Scientist: This site on a Clan AA aspartic protease from unclassified Deltaproteobacteria mixes hydrophobic side chains, exposed strand backbone and charged groups. How does a 63-residue minibinder cover the greasy parts while satisfying the polar ones?

The target sequence is: MVEMDGYVDRSTLTPFVRLKLISAMDEEIELSAIIDTGYNGEVILSENKIQEMGLEFLGTIDTELADGKIVELDLFRGRIKWFGRIQEVAVGASRSEDTLLGTLLLADCELDINFKDGWAKIEQLVSKT

The starting binder, our first lead, is: MEYEAVLLDGRVITVRLNEDPEEVPLGSVLLAEDENGRKYVGRVEPADPDDPDSRGITASPIR

Co-folded model of the target and the binder:
Amino acid sequence: MVEMDGYVDRSTLTPFVRLKLISAMDEEIELSAIIDTGYNGEVILSENKIQEMGLEFLGTIDTELADGKIVELDLFRGRIKWFGRIQEVAVGASRSEDTLLGTLLLADCELDINFKDGWAKIEQLVSKT
Amino acid sequence: MEYEAVLLDGRVITVRLNEDPEEVPLGSVLLAEDENGRKYVGRVEPADPDDPDSRGITASPIR
């Protein structure tokens, strides 16, 4: 069983984990990603980071903001190292410099966050069969 | 060309894909669009978890 350890930024009460990404030039980059249960995709990266990494454009998708407004989200093809495997992921583009980790990537995981003690943990739940 | 894709809850929808799912490796991410124009993150995955060579398509909306 494999797990990833994260932390909570006490100044903003924001949970983070270190996310390993691979550029189109096969360079490994590690970023602090916000664990964002309000984002139902896989990964959000800034437009600048996507450009630096040379990620391939896939197209646009409609997404709904918290206020119900529908906006377009540009998607790019990315790769991450996730629990010991390299896997392809959809990367949404943002004007913010924040990196987000969404619930689609967490679909087979248990997420534990202790805001008081400042830690986070992601555990991949695998079938024992 | 239209394909069947499986949602996370098991429902099956019909989508068009931005790439041919038979020409990409397992695990590839695709853009899927249903008949109403709604778009999804698509992925080519084994259709039968007991047969790693089977091929199916999953679709996930982003909210």

Colleague: We can compare substitutions, but every structure and binding effect here, however believable, is computed rather than measured.

Scientist: Do E19Y, S28V, L31M and K39P improve binding, or are they a liability?

Colleague: A large predicted liability. In the lead, binder loop residue E19 pairs with target R77, while strand residues S28, L31 and K39 lie against target E88, G59 and T60, respectively. The variant has no reliable pose. Tyrosine removes a charge and proline may disrupt the strand, but neither is tested alone.

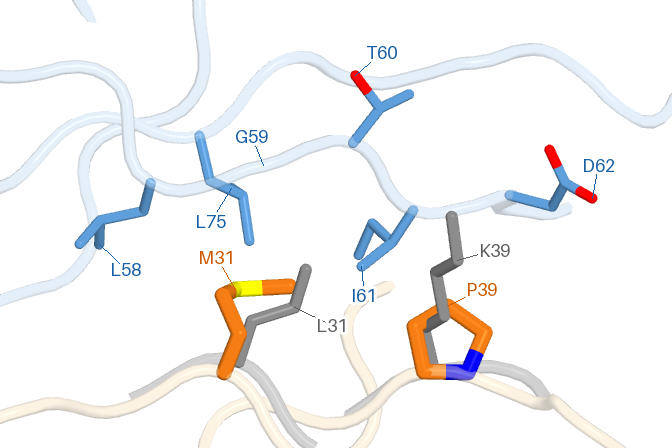
L31M and K39P near target G59, T60 and I61, with old side chains gray, new ones orange and target residues blue. Throughout, dashed lines are the polar contacts of just the one model drawn; some don't hold up in repeat predictions, and the text doesn't count them.

Scientist: Determine whether binding rises with V29W and K39V.

Colleague: No, predicted binding falls sharply. Binder strand residue V29 nestles against target E88, V89 and A90, with backbone hydrogen bonds to R77 and E88. Tryptophan may be too bulky, and valine cannot reproduce binder K39's hydrogen bond to target T60. No convincing complex emerges.

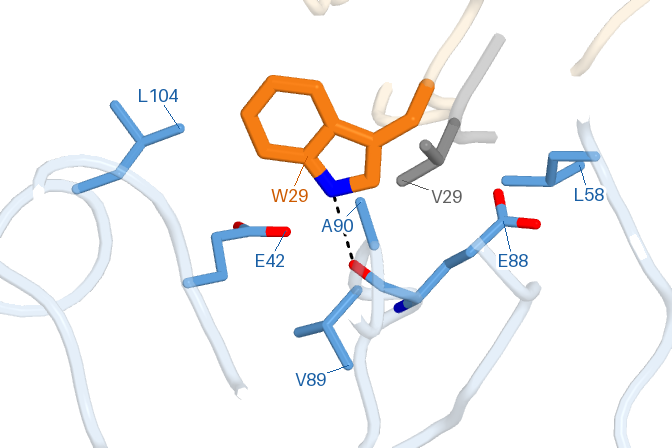
V29W near target E88, V89 and A90.

Scientist: Tell me plainly whether K39H and I62V help or harm.

Colleague: They harm predicted binding. Binder H39 still touches target I61 but loses the bond to T60. In the binder's terminal loop, V62 keeps isoleucine's contacts with target G41 and I61, adding Y39 and a backbone bond to T63. The loss at binder position 39 may outweigh those gains.

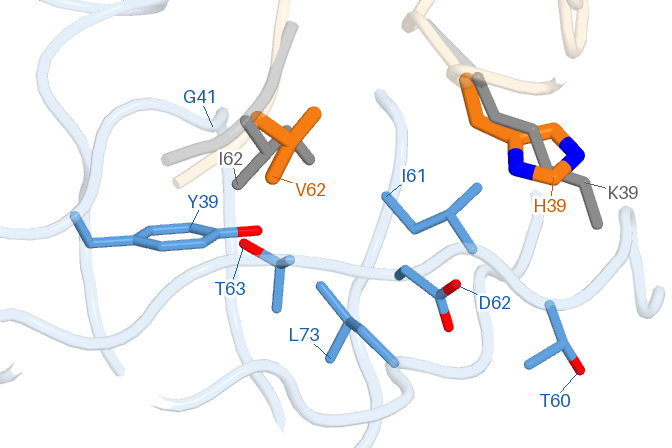
I62V and K39H near target Y39, T60, I61 and T63.

Scientist: Should L31I with I62R be avoided?

Colleague: As a pair, yes: modelled binding drops. Binder position 31 shifts from target G59 to I61, while R62 abandons target G41 and I61 for D62 and T63. Contacts with target T60, A90 and L104 weaken elsewhere, suggesting that the long, charged arginine unsettles the fit.

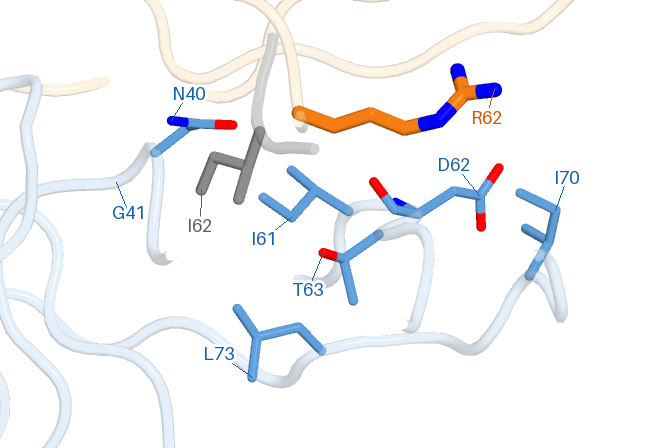
I62R near target I61, D62 and T63.

Scientist: Does the V29S, K39A variant show enhanced affinity over the current lead?

Colleague: No, its predicted affinity is greatly diminished, and its placement is uncertain. Both side chains shrink, probably sacrificing packing against target V89, A90 and I61.

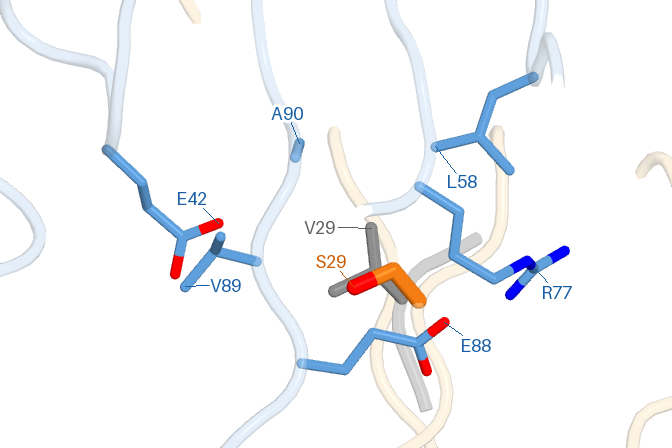
V29S near target E88, V89 and A90.

Scientist: Are E19T, S28K, R43L and P61Q an improvement or a liability?

Colleague: A severe liability in the model. Binder strand residue R43 forms a salt bridge with target E42 and a hydrogen bond to the E88 backbone. Leucine can do neither, and threonine gives up the pairing with target R77. Binder S28 and loop residue P61 only graze the target, so the lost charges are likelier causes, though there is no dependable pose to check.

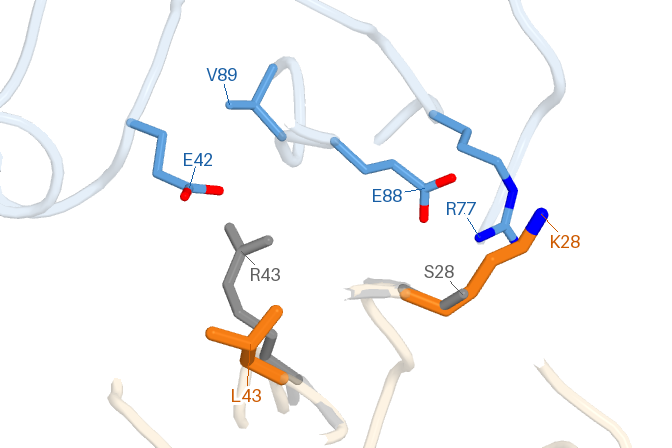
S28K and R43L near target E42, R77 and E88.

Scientist: Does binding rise with N18V, V29R, V41Y and R43K?

Colleague: No, it is predicted to fall steeply, leaving no trustworthy pose. Binder loop residue N18 bonds to the target L58 backbone, which a valine side chain cannot do. Binder strand residue V41 rests on target A90 and L104, and enlarging it along with V29 may crowd that hydrophobic surface. Lysine keeps the charge at 43 but changes its geometry.

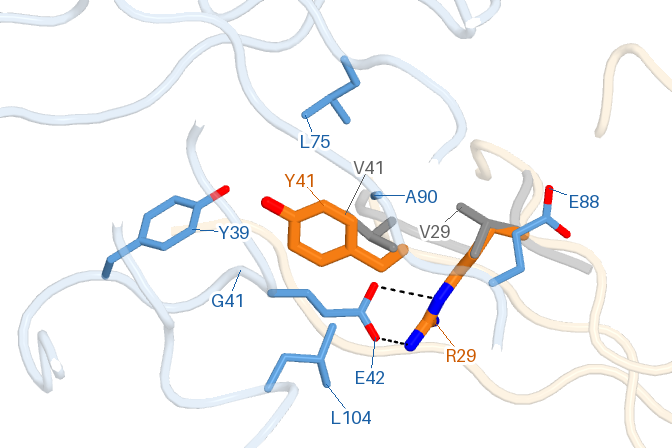
V29R and V41Y near target E88, A90 and L104.

Scientist: Do E19Q, S28K, V41P and I62F help or harm?

Colleague: They harm predicted binding, and the pose is unresolved. Glutamine cannot form the salt bridge to target R77, proline suits a strand poorly, and phenylalanine may crowd target G41 and I61. Any could contribute.

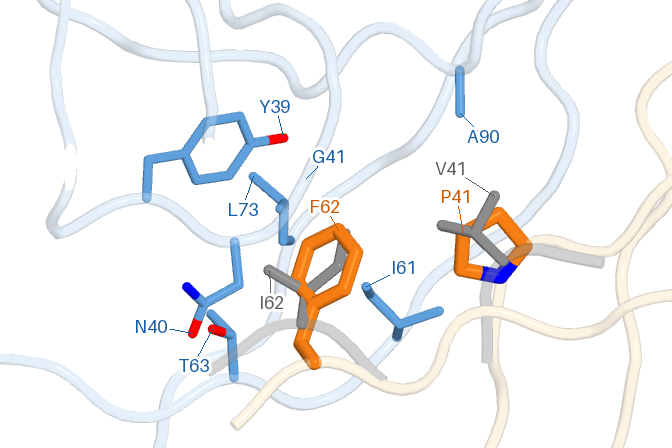
I62F and V41P near target G41, I61 and A90.

Scientist: Should we avoid V29A, D51E, I62V and R63Q together?

Colleague: Yes, computed binding drops. Binder A29 loses target V89, A90 and the backbone bond to E88, and binder V41 loses target L104. Binder Q63 gains a backbone bond to target N40 but gives up its links to T63 and E64. Binder V62 again adds target Y39 and T63, while loop position 51 stays clear. Thinner packing and the missing salt bridge plausibly explain it.

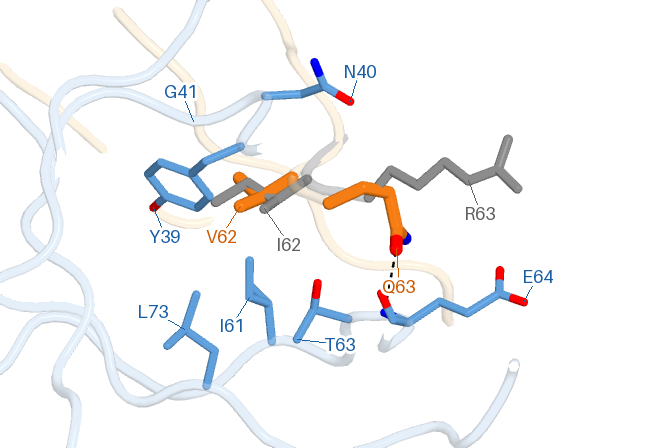
I62V and R63Q near target Y39, N40, T63 and E64.

Scientist: Is affinity enhanced with S28R, V29A, K39L and S60D?

Colleague: No, expected affinity is much lower, with no credible pose. Binder strand residue S60 touches target L104, so aspartate would put a charge beside a hydrophobic group. The design also trims binder V29 and removes K39's polar tip.

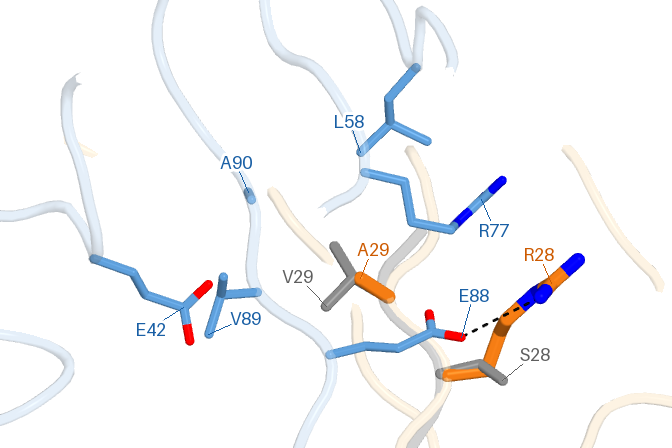
V29A and S28R near target R77, E88 and A90.

Scientist: Do S28T, L31F, R38Y and V41I improve binding, or are they a liability?

Colleague: They improve predicted binding, and this becomes the current lead. Where leucine touched only target G59, binder F31 spreads across L58, G59, T60, I61 and L75. That wider hydrophobic coverage is the likeliest cause, though it is not isolated. Binder I41 keeps target A90 but loses L104, T28 remains peripheral, and strand residue Y38 makes no lasting contact.

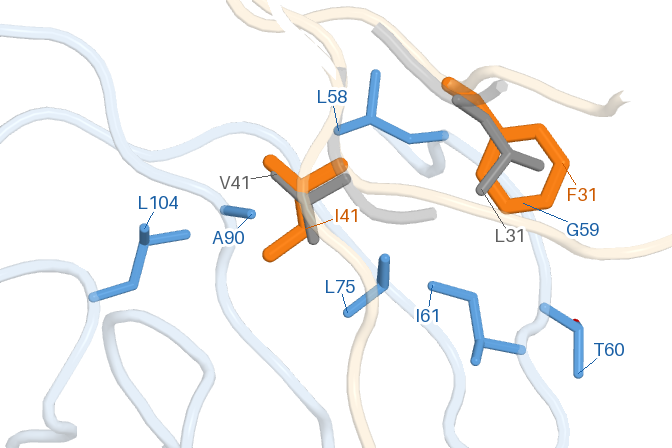
L31F and V41I near target L58, I61, L75 and A90.

Scientist: Determine whether L8Y, G27H, R43K and I62Y raise binding.

Colleague: No, modelled binding falls far, and the pose is unreliable. In the lead, binder loop residue L8 touches target L104, strand residue G27 skirts target E88, and I62 sits among target G41, I61, L73 and L75. Rings may not fit these spaces, and lysine may not reproduce binder R43's bonds.

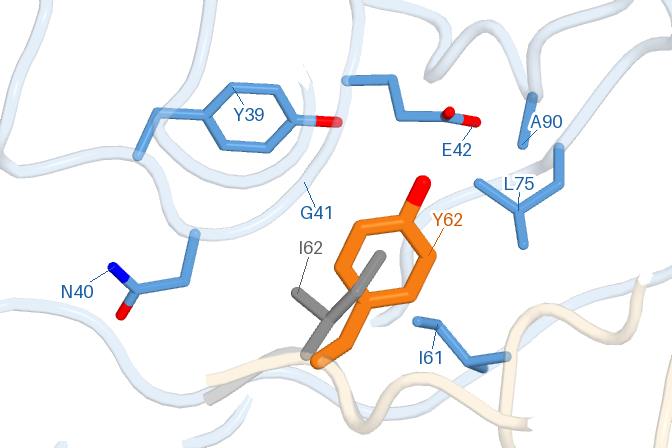
I62Y near target G41, I61 and L75.

Scientist: Plainly, do F31I and K39R help or harm?

Colleague: They help in the prediction, giving a new lead. Binder I31 retains the ring's contacts except target T60. Binder K39 was only touching target I61, but R39 lies along T60, I61 and D62, bonds to D62 through the backbone, and forms salt bridges with D62 and E72. Arginine's broad charged group seems well suited to this acidic pair, apparently offsetting the packing that binder I62 loses on target G41, L73 and L75.

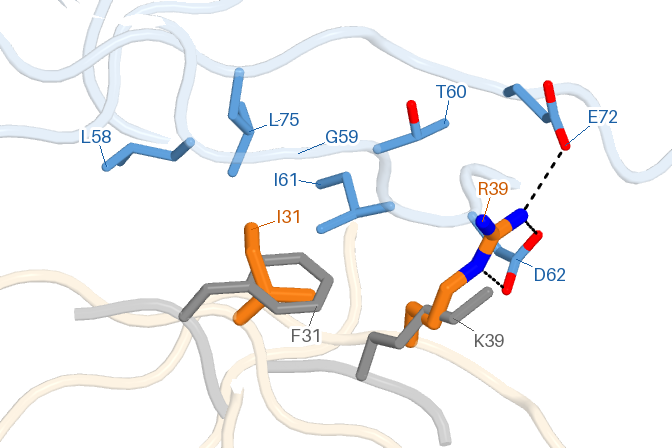
F31I and K39R near target L58, I61, D62 and E72.

Scientist: Should E19I, I31S, I41W and R63E be avoided?

Colleague: Together, yes: predicted binding plunges, with no settled pose. The design removes the partner for target R77, strips packing from target L58 and L75, and adds bulk at target A90. Binder E63 would also face target E64 with a like charge.

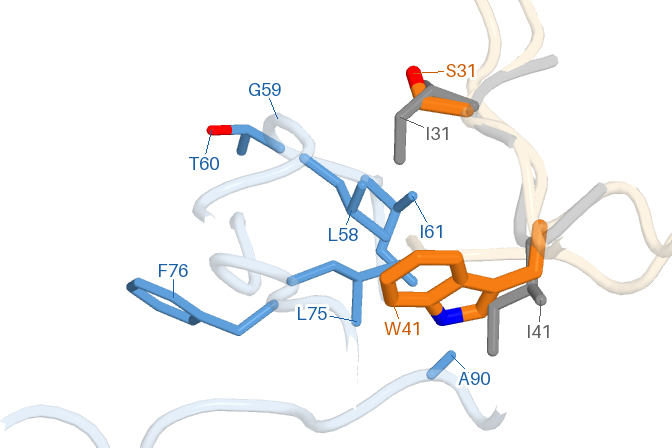
I31S and I41W, laid onto the earlier design's pose, near target L58, L75 and A90.

Scientist: Does L8V, I31A, Y40L and R43S give enhanced affinity over the current lead?

Colleague: No, computed affinity is far lower, and the docking is uncertain. Binder strand residue Y40 only brushes target I61. The other substitutions shorten side chains that reach target L104, the L58 and L75 patch, and E42, which probably matters more.

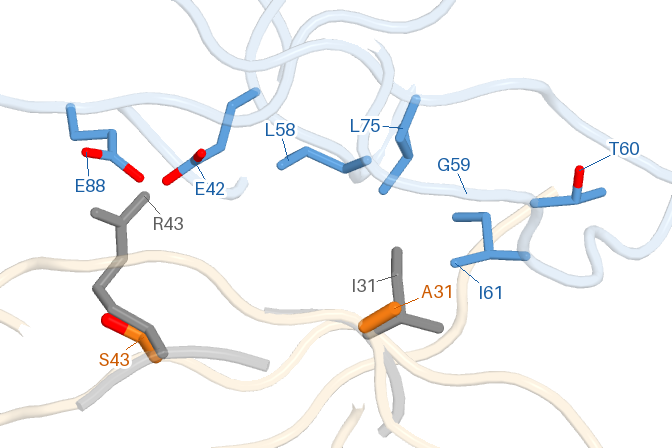
I31A and R43S, laid onto the earlier design's pose, near target E42, L58 and L75.

Scientist: Are L26I, E45A, S60M and I62V an improvement or a liability?

Colleague: A predicted improvement, and they are carried forward. Binder M60 keeps target L104 and extends to N40, perhaps because its flexible chain fills space that serine left. Binder V62 keeps isoleucine's contacts, although I41 loses target I61. Binder loop position 26 and strand position 45 make no steady contact, so any effect there is unexplained.

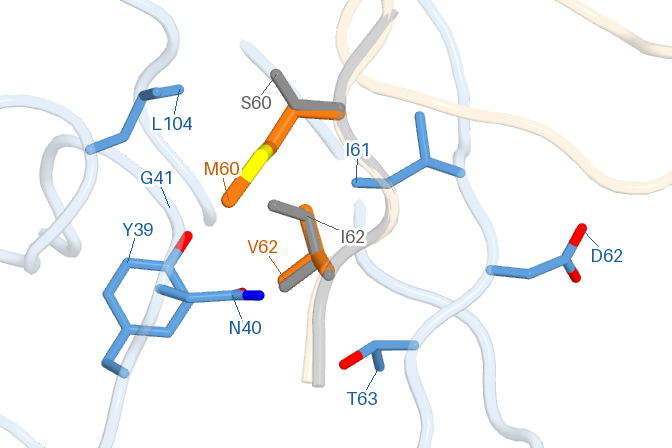
I62V and S60M near target Y39, N40, T63 and L104.

Scientist: Which design is best overall?

Colleague: That last one, with a confidently modelled interface and far better predicted binding than the start. It carries L26I, S28T, L31I, R38Y, K39R, V41I, E45A, S60M and I62V. Both L31I and I62V also appear in losing designs, so a poor combination does not condemn each member.

Its sequence is: MEYEAVLLDGRVITVRLNEDPEEVPIGTVLIAEDENGYRYIGRVAPADPDDPDSRGITAMPVR

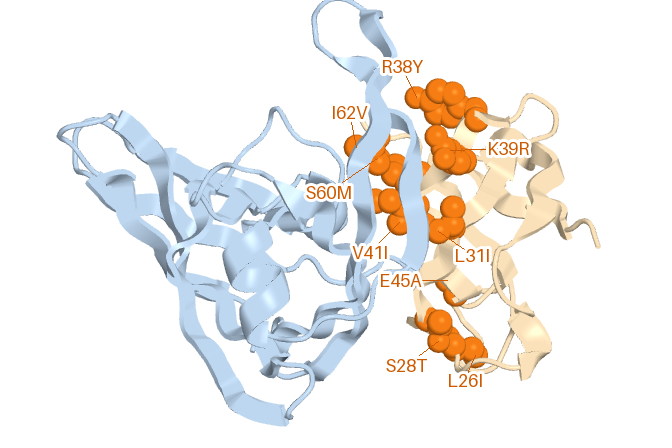
The whole final complex, with the target pale blue, the binder pale orange and side chains that differ from the start as orange spheres.

Scientist: What does this target want from a binder?

Colleague: The predictions favor a hydrophobic center: binder V29 against target V89 and A90, I31 against target L58, I61 and L75, and a branched aliphatic residue at 41 against target A90. Around it, they favor complementary charges, with binder R39 meeting target D62 and E72, binder R43 meeting target E42, and binder E19 meeting target R77. Binder M60 covers target L104, and a compact aliphatic residue at 62 sits beside backbone bonds to target T63 and E64.

Because substitutions come in groups, the cautions are inferences. The predictions disfavor resizing binder V29, small residues at 31, aromatics at 41 or 62, prolines in the contacting strands, and replacing E19 or R43.